User: An aspartate sits among the greasy side chains of a helix on my target, a gas vesicle protein from Pseudomonadota. How does my nanobody meet it?

Target: MIVPNKVTSLDDSVIGKICHLIVEDVEEIAVSELLDLRLKKFVDIGEFILALDVLYSLGRIELDVKRELVRYVD

Starting nanobody: EVQLVESGGGLVQPGGSLTLSCAASGFSVSNYPMAWYRQAPGKKRELVAGVFRAYMTQYMDSVKGRFTISRDNAKNSVYLQMNSLRAEDTAVYYCAALSARAGYWPYWGQGTLVTVSS

This is the structural model for those sequences.
């Protein structure tokens, strides 16, 4: 009988993946461009959306809804 | 108890329109990213549209310009307006709340069937 592993490693969780959404040397990037650049780091677009939402909730990014941009905050 | 209930599916002709509804209970839709997924027979479940807590939306390429996701916080509901429907849009459509609990864990509804056929 295989015992389920109830511990999710940090590398496999969405919390551990948010760093993939930080692109150096830019102040802002279109959400569609960020998705194209980093999608393969995530299991699907849903995890990407959640990861970006976590960064927003932490105050690490701003979202320009009209222009669909991510703006990085220090 | 967290619950998502989809409705509004049915049989529609190519070029037609449908509005799918997702009523949430046990949580506020304003506190989570919300999404619509779909699964056609023999295919993987795929994200169709998502809406962030910050109201930004994201769509898969094949539905851009035809589908619109929206959120009504007063009714604790999420909607998918589907226009210009095509045969390839035939699928079971699922509402989901996206949560970082236990790593990454979407909460799924039961689904509503959309059939696009002449």
């Amino acid at each position: 009988m295989i015992v389920p592993n109830k511990v999710t490693s940090l590398d496999d969780s969405v919390i551990g993946k948010i760093c993939h959404l930080i692109v150096e040397d830019v102040e802002e990037i279109a959400v569609s461009e960020l998705l194209d650049l980093r999608l393969k780091k995530f299991v699907d677009i849903g995890e990407f959306i959640l990861a970006l939402d976590v960064l927003y909730s932490l105050g690490r990014i701003e979202l320009d809804v009209k222009r669909e941009l991510v703006r990085y905050v220090d | 108890e967290v619950q998502l209930v989809e409705s509004g599916g049915g049989l529609v002709q190519p070029g037609g329109s449908l509005t799918l509804s997702c009523a949430a209970s046990g949580f506020s839709v304003s506190n989570y990213p919300m999404a619509w997924y779909r699964q056609a027979p023999g295919k993987k479940r795929e994200l169709v549209a998502g809406v962030f807590r910050a109201y930004m939306t994201q769509y898969m390429d094949s539905v851009k310009g035809r589908f619109t996701i929206s959120r009504d916080n007063a009714k604790n509901s999420v909607y998918l307006q589907m226009n210009s429907l095509r045969a390839e849009d035939t699928a079971v459509y699922y509402c989901a709340a996206l949560s970082a609990r236990a790593g990454y864990w979407p909460y799924w509804g039961q689904g509503t069937l959309v059939t696009v056929s002449s």

Advisor: All structures and binding changes here come from computational modelling, not measurement. With each chain numbered sequentially, not by an antibody scheme, that aspartate is target Asp53, and it forms a salt bridge with binder Arg53. The binder's CDR loops also cover nearby target Ile49 and Leu50, while its framework Tyr37 hydrogen-bonds to target Asp44. Each mutant is compared with the baseline, the best design so far.

User: In CDR3, binder Leu98 rests on target Gly46, Ile49 and Leu50. Quick check on leucine 98 to phenylalanine: gain, loss, or wash?

Advisor: A large predicted loss. No reliable binding arrangement emerges. The ring probably overfills the hollow above the target's glycine.

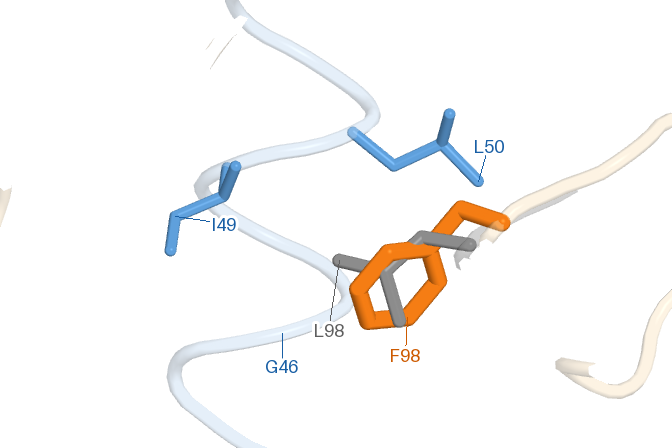
Leucine 98 to phenylalanine laid onto the earlier pose, with the old side chain gray, the new one orange, and target Gly46, Ile49 and Leu50 blue. Each close-up shows one of several predicted models, with close polar atoms joined by dashes; the text counts only contacts that most of the models share.

User: In CDR2, binder Gln58 only grazes target Val31, Leu35, Ile45 and Ile49. Tighter or looser after glutamine 58 to leucine?

Advisor: Tighter, by prediction, and this becomes the baseline. Leucine settles against target Phe48 and Ile49, although binder Tyr104 loses target Val43. A hydrocarbon likely suits this oily patch better than an amide.

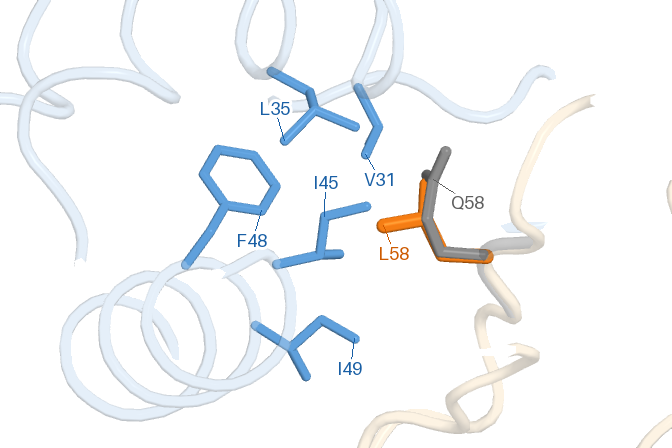
Glutamine 58 to leucine, with target Val31, Leu35, Ile45, Phe48 and Ile49.

User: Binder Phe52, also in CDR2, touches target Ile49, Leu52 and Asp53. What would you expect phenylalanine 52 to tyrosine to do to binding?

Advisor: Weaken it, the model suggests. The ring trades target Asp53 for Leu63, and binder Tyr37 loses its hydrogen bond. The added hydroxyl may sit poorly in these largely nonpolar surroundings.

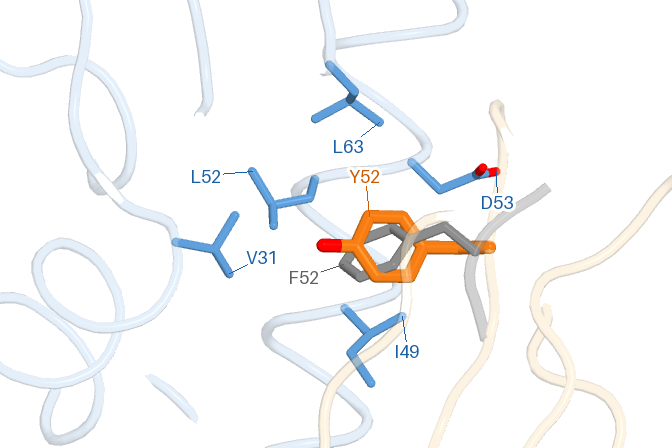
Phenylalanine 52 to tyrosine, with target Ile49, Leu52, Asp53 and Leu63.

User: In CDR3, binder Tyr104 lies against target Val14, Gly46, Glu47 and Leu50 and hydrogen-bonds to Asp44, while binder Trp105 touches target Ile2. Tyrosine 104 to arginine with tryptophan 105 to isoleucine: gain, loss, or wash?

Advisor: A computed loss. The binder shifts, the arginine merely brushes target Asp11, and the isoleucine finds no lasting partner. Losing an aromatic face probably hurts, but this pair cannot say which.

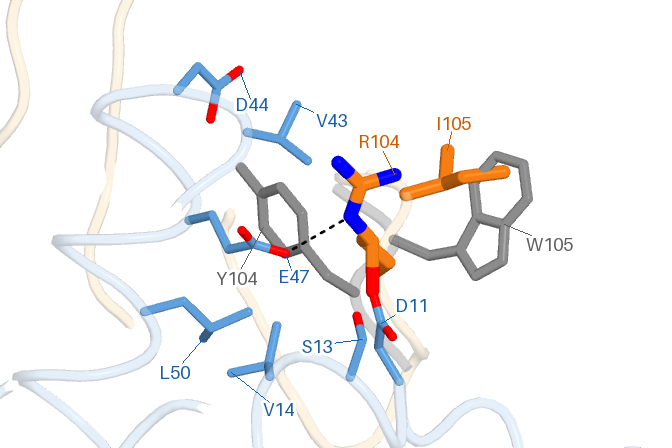
Tyrosine 104 to arginine and tryptophan 105 to isoleucine, with target Asp11, Val14, Asp44, Glu47 and Leu50.

User: Tighter or looser after changing only that neighbour of target Ile2, tryptophan 105 to glycine?

Advisor: Neither, really, as modelled, so the baseline stays. Glycine makes no stable contact, and binder Tyr104 regains target Val43. The tryptophan looks dispensable, which points to position 104 as the previous mutant's problem.

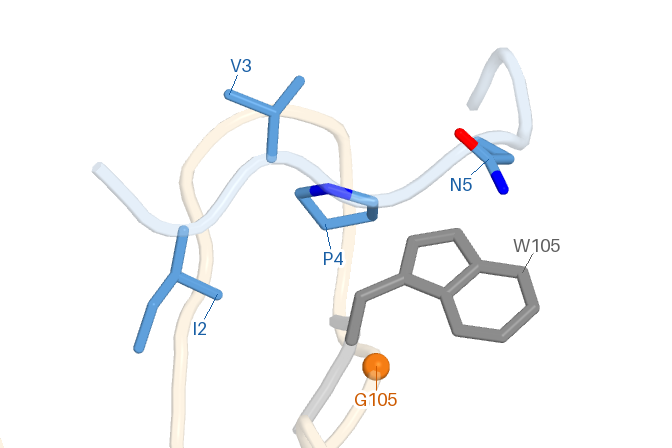
Tryptophan 105 to glycine, with target Ile2, Val3, Pro4 and Asn5.

User: What should leucine 98 to tryptophan do, where the binder meets target Gly46, Ile49 and Leu50?

Advisor: Greatly weaken predicted binding. The model cannot place the binder with confidence. As with phenylalanine, the side chain is probably too bulky.

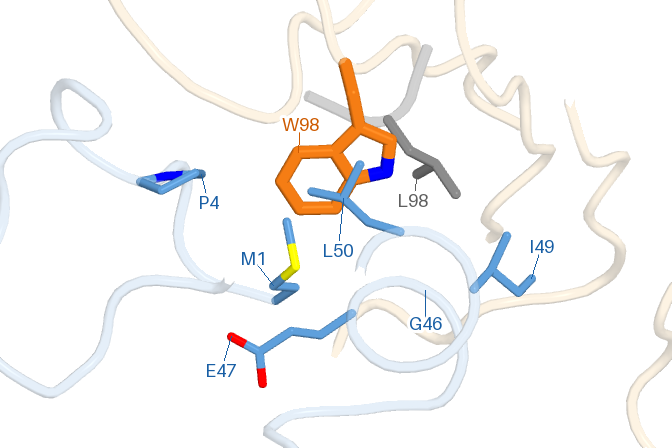
Leucine 98 to tryptophan, with target Gly46, Glu47, Ile49 and Leu50.

User: In CDR1, binder Pro33 sits against target Leu50 and Asp53. Proline 33 to arginine: gain, loss, or wash?

Advisor: A heavy loss in the prediction, with no convincing complex. Arginine could in principle pair with the aspartate, but a long, charged chain seems not to fit here.

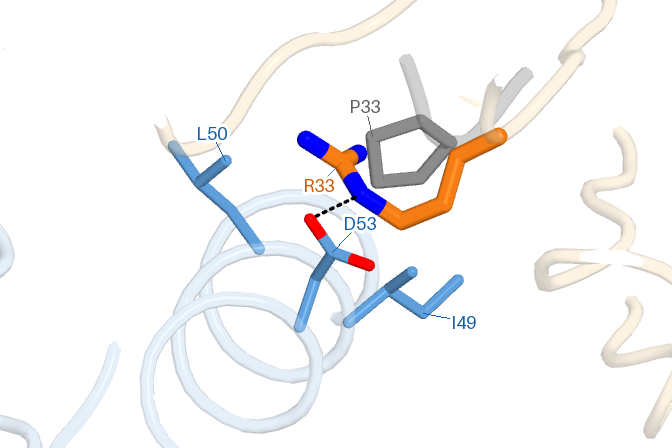
Proline 33 to arginine, with target Ile49, Leu50 and Asp53.

User: In CDR3, binder Ala102 touches target Pro4, and binder Trp105 target Ile2. Tighter or looser after alanine 102 to glycine with tryptophan 105 to glutamine?

Advisor: Predicted tighter, and both replacements join the baseline. The glycine skims target Thr8, the glutamine holds no steady contact, and binder Tyr104 recovers target Val43. The loop may settle more comfortably, but neither replacement can be credited alone.

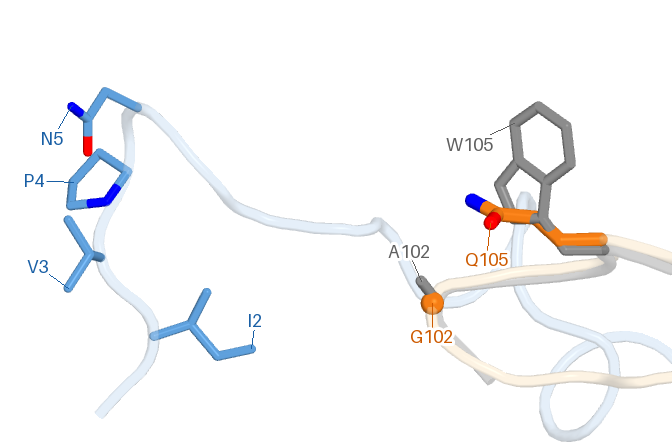
Alanine 102 to glycine and tryptophan 105 to glutamine, with target Ile2, Val3, Pro4 and Asn5.

User: Binder Leu98 and Tyr104 share target Gly46 and Leu50, and the tyrosine hydrogen-bonds to target Asp44 and the Glu47 backbone. What do you expect from leucine 98 to isoleucine with tyrosine 104 to arginine?

Advisor: Much weaker computed binding. Isoleucine keeps target Ile49 and Leu50 but misses Gly46, the arginine disengages, and binder Pro33, Tyr37 and Phe52 lose contacts too. Either replacement could be unseating the binder from the helix.

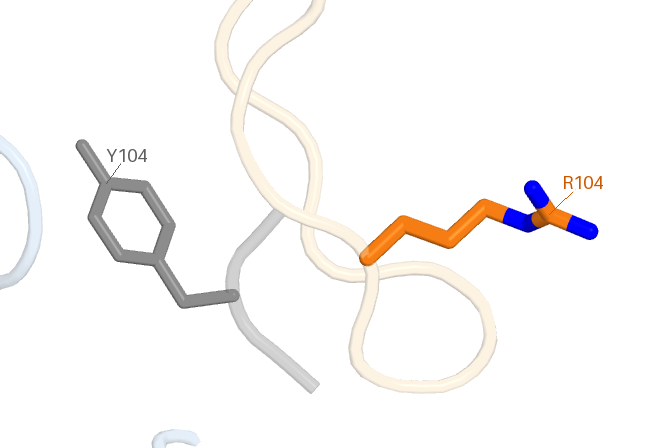
Tyrosine 104 to arginine, with the old binder laid onto the new pose and no target residue near enough to draw.

User: Binder Phe52 and Leu98 both lean on target Ile49. Phenylalanine 52 to arginine with leucine 98 to methionine: gain, loss, or wash?

Advisor: A large modelled loss, without a dependable pose. Burying a charge is a plausible cause, though methionine's share is unknown.

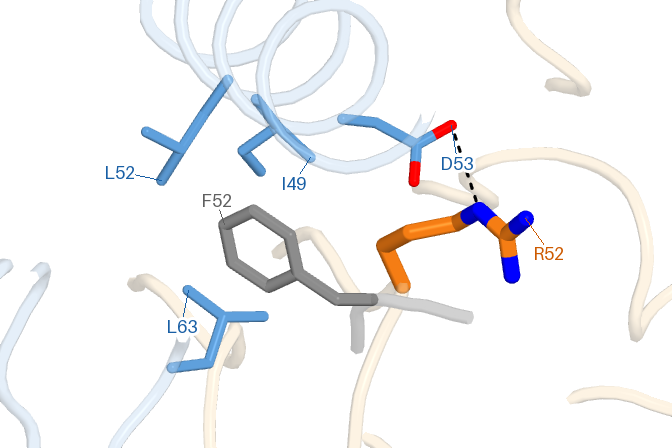
Phenylalanine 52 to arginine, with target Ile49, Leu52, Asp53 and Leu63.

User: Tighter or looser after leucine 98 to valine, a smaller side chain over target Gly46, Ile49 and Leu50?

Advisor: Far looser, the prediction says. Valine reaches only target Leu50, and binder Pro33, Tyr37 and Phe52 again lose contacts. With rings apparently too big and valine too short, shape seems to matter as well as greasiness.

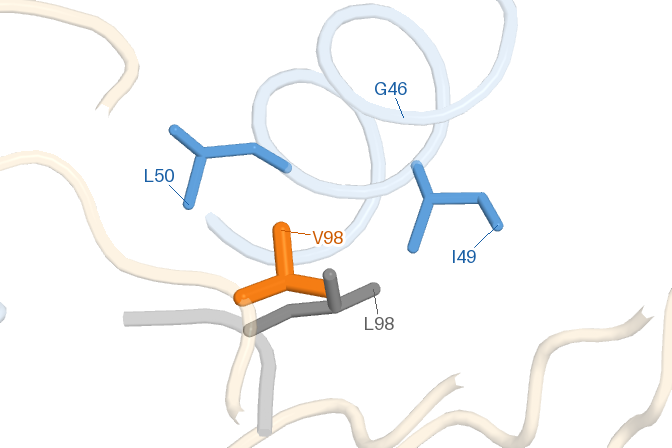
Leucine 98 to valine, with target Gly46, Ile49 and Leu50.

User: Binder Gly102 just skims target Thr8. What would glycine 102 to phenylalanine do alongside leucine 98 to valine?

Advisor: Sharply weaken expected binding. No trustworthy complex appears. Valine alone is already very costly, so the phenylalanine's effect cannot be read.

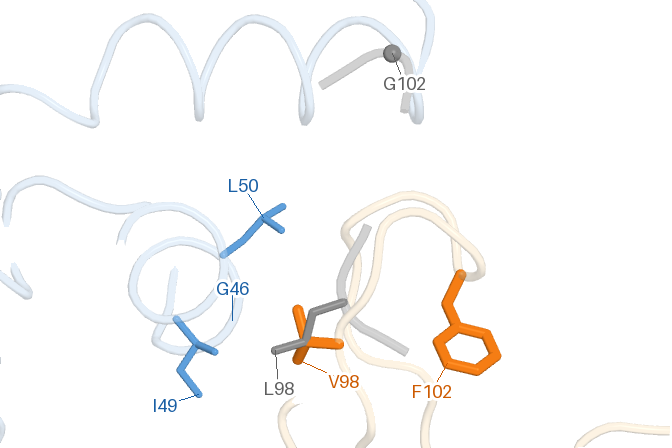
Leucine 98 to valine and glycine 102 to phenylalanine, with target Gly46, Ile49 and Leu50.

User: In CDR2, binder Tyr55 lightly brushes target Val65. Tyrosine 55 to glycine: gain, loss, or wash?

Advisor: A predicted gain, carried into the baseline. Glycine makes the same faint contact, so the contacts do not explain it. Perhaps glycine lets the loop turn more easily.

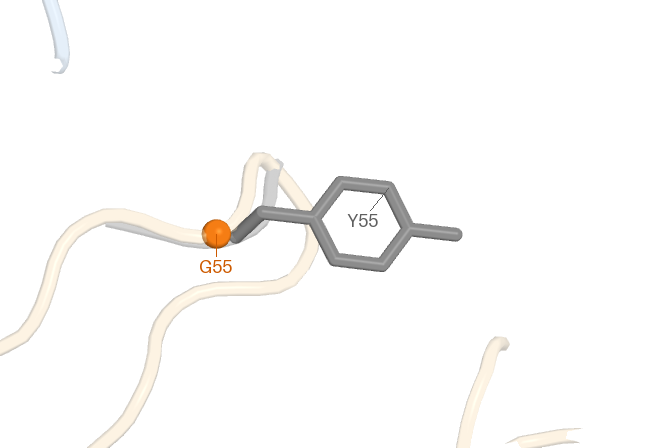
Tyrosine 55 to glycine, with no target residue near enough to draw.

User: Binder Tyr104 covers target Val43, Gly46, Glu47 and Leu50, hydrogen-bonding to Asp44 and the Glu47 backbone. Tighter or looser after tyrosine 104 to tryptophan?

Advisor: Neither, by the computation, so tyrosine stays. Tryptophan gives up the hydrogen bonds but keeps most of the packing, suggesting that the aromatic face matters more than the hydroxyl.

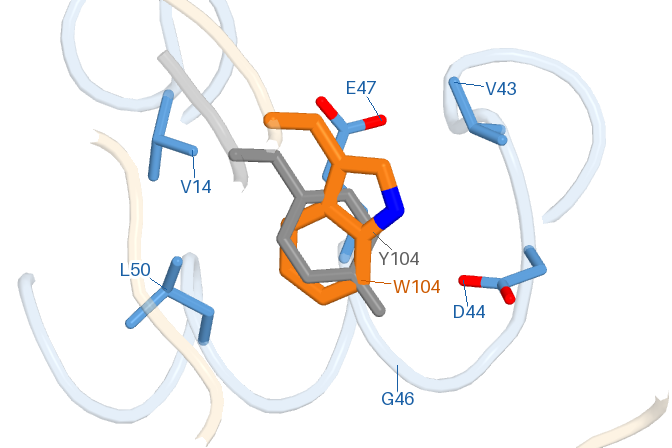
Tyrosine 104 to tryptophan, with target Val43, Asp44, Gly46, Glu47 and Leu50.

User: Binder Pro33 now touches target Ile49, Leu50 and Asp53, and binder Tyr104 sits as before. What would you expect of proline 33 to histidine with tyrosine 104 to lysine?

Advisor: Far weaker binding in the model, which finds no settled pose. Histidine may crowd the helix, and lysine lacks a flat face to lay on it, but their effects cannot be separated.

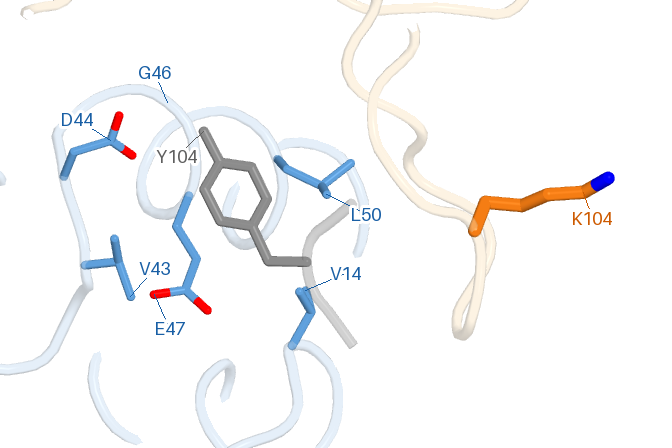
Tyrosine 104 to lysine laid onto the earlier pose, with target Val43, Asp44, Gly46, Glu47 and Leu50.

User: Binder Phe52 now meets target Leu52 and Leu63, and shares target Ile49 with binder Pro33. Proline 33 to isoleucine with phenylalanine 52 to methionine: gain, loss, or wash?

Advisor: A predicted wash, so the baseline holds. Both new side chains preserve the old packing. Binder Tyr37 and the Arg53 backbone lose their hydrogen bonds, and binder Asp61 nears the like-charged target Asp36. Good nonpolar contact may offset those costs.

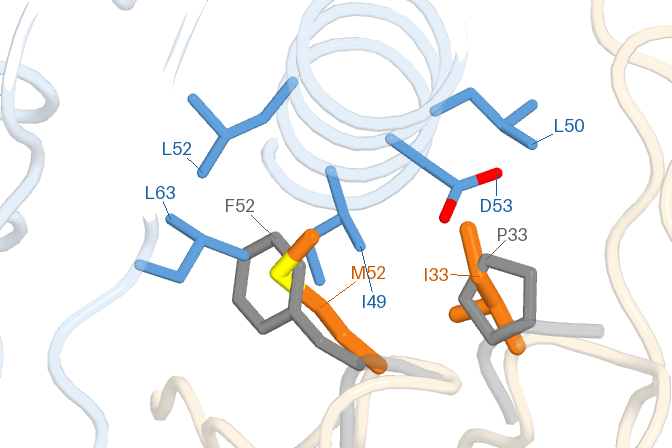
Proline 33 to isoleucine and phenylalanine 52 to methionine, with target Ile49, Leu50, Leu52, Asp53 and Leu63.

User: Tighter or looser after phenylalanine 52 to arginine alone, against target Ile49, Leu52 and Leu63?

Advisor: Much looser, as computed, with no credible docking. This patch likely rejects a charge, consistent with the milder penalty for tyrosine's hydroxyl.

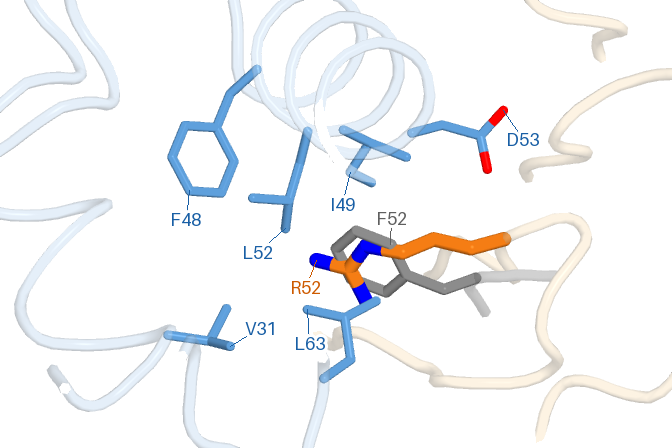
Phenylalanine 52 to arginine, with target Phe48, Ile49, Leu52, Asp53 and Leu63.

User: Binder Pro33 rests on target Ile49, Leu50 and Asp53, while Ser99 in CDR3 hardly reaches target Leu50. What should proline 33 to tyrosine with serine 99 to valine do?

Advisor: Severely weaken predicted binding. The binder's placement becomes uncertain. Crowding at position 33 would fit the arginine and histidine mutants, though the valine may contribute.

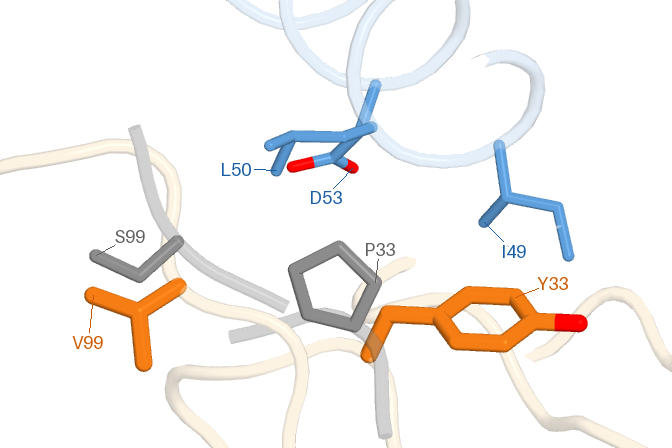
Proline 33 to tyrosine and serine 99 to valine, with target Ile49, Leu50 and Asp53.

User: Which design ranks highest overall?

Advisor: The one combining tyrosine 55 to glycine, glutamine 58 to leucine, alanine 102 to glycine and tryptophan 105 to glutamine. Its interface is confidently modelled, and its predicted binding is far better than the start's.

Its sequence: EVQLVESGGGLVQPGGSLTLSCAASGFSVSNYPMAWYRQAPGKKRELVAGVFRAGMTLYMDSVKGRFTISRDNAKNSVYLQMNSLRAEDTAVYYCAALSARGGYQPYWGQGTLVTVSS

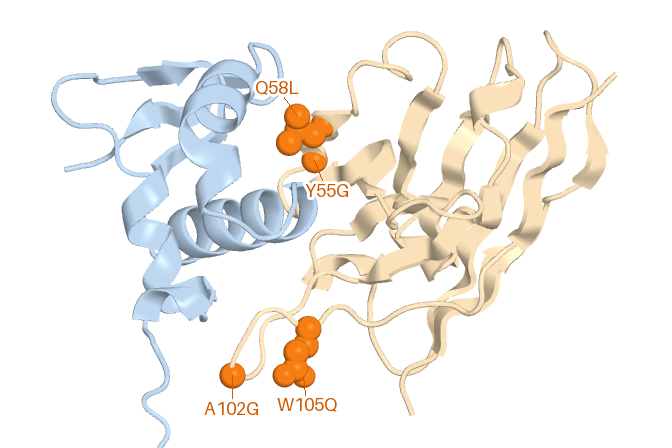
The whole final complex, with the target pale blue, the binder pale orange, and side chains that differ from the start as orange spheres.

User: So what does this target want from a binder?

Advisor: The predictions favor closely fitted nonpolar side chains around target Gly46, Ile49 and Leu50. On the binder, that means leucine at 98, proline at 33, phenylalanine at 52 and another leucine at 58, reaching target Phe48. Isoleucine at 33 and methionine at 52 are tolerated together. Position 104 calls for an aromatic ring, either tyrosine or tryptophan.

Around that core, the best design keeps binder Arg53 paired with target Asp53 and Ser57, and binder Tyr37 with target Asp44, though no replacement tests either directly. At the binder's edges, the predictions favor glycine at 55, and glycine at 102 together with glutamine at 105.

They argue against large rings or valine at 98, a hydroxyl or positive charge at 52, and arginine at 33. On the weaker evidence of paired replacements, they also discourage aromatic rings at 33 and arginine or lysine at 104, despite the acidic target residues nearby.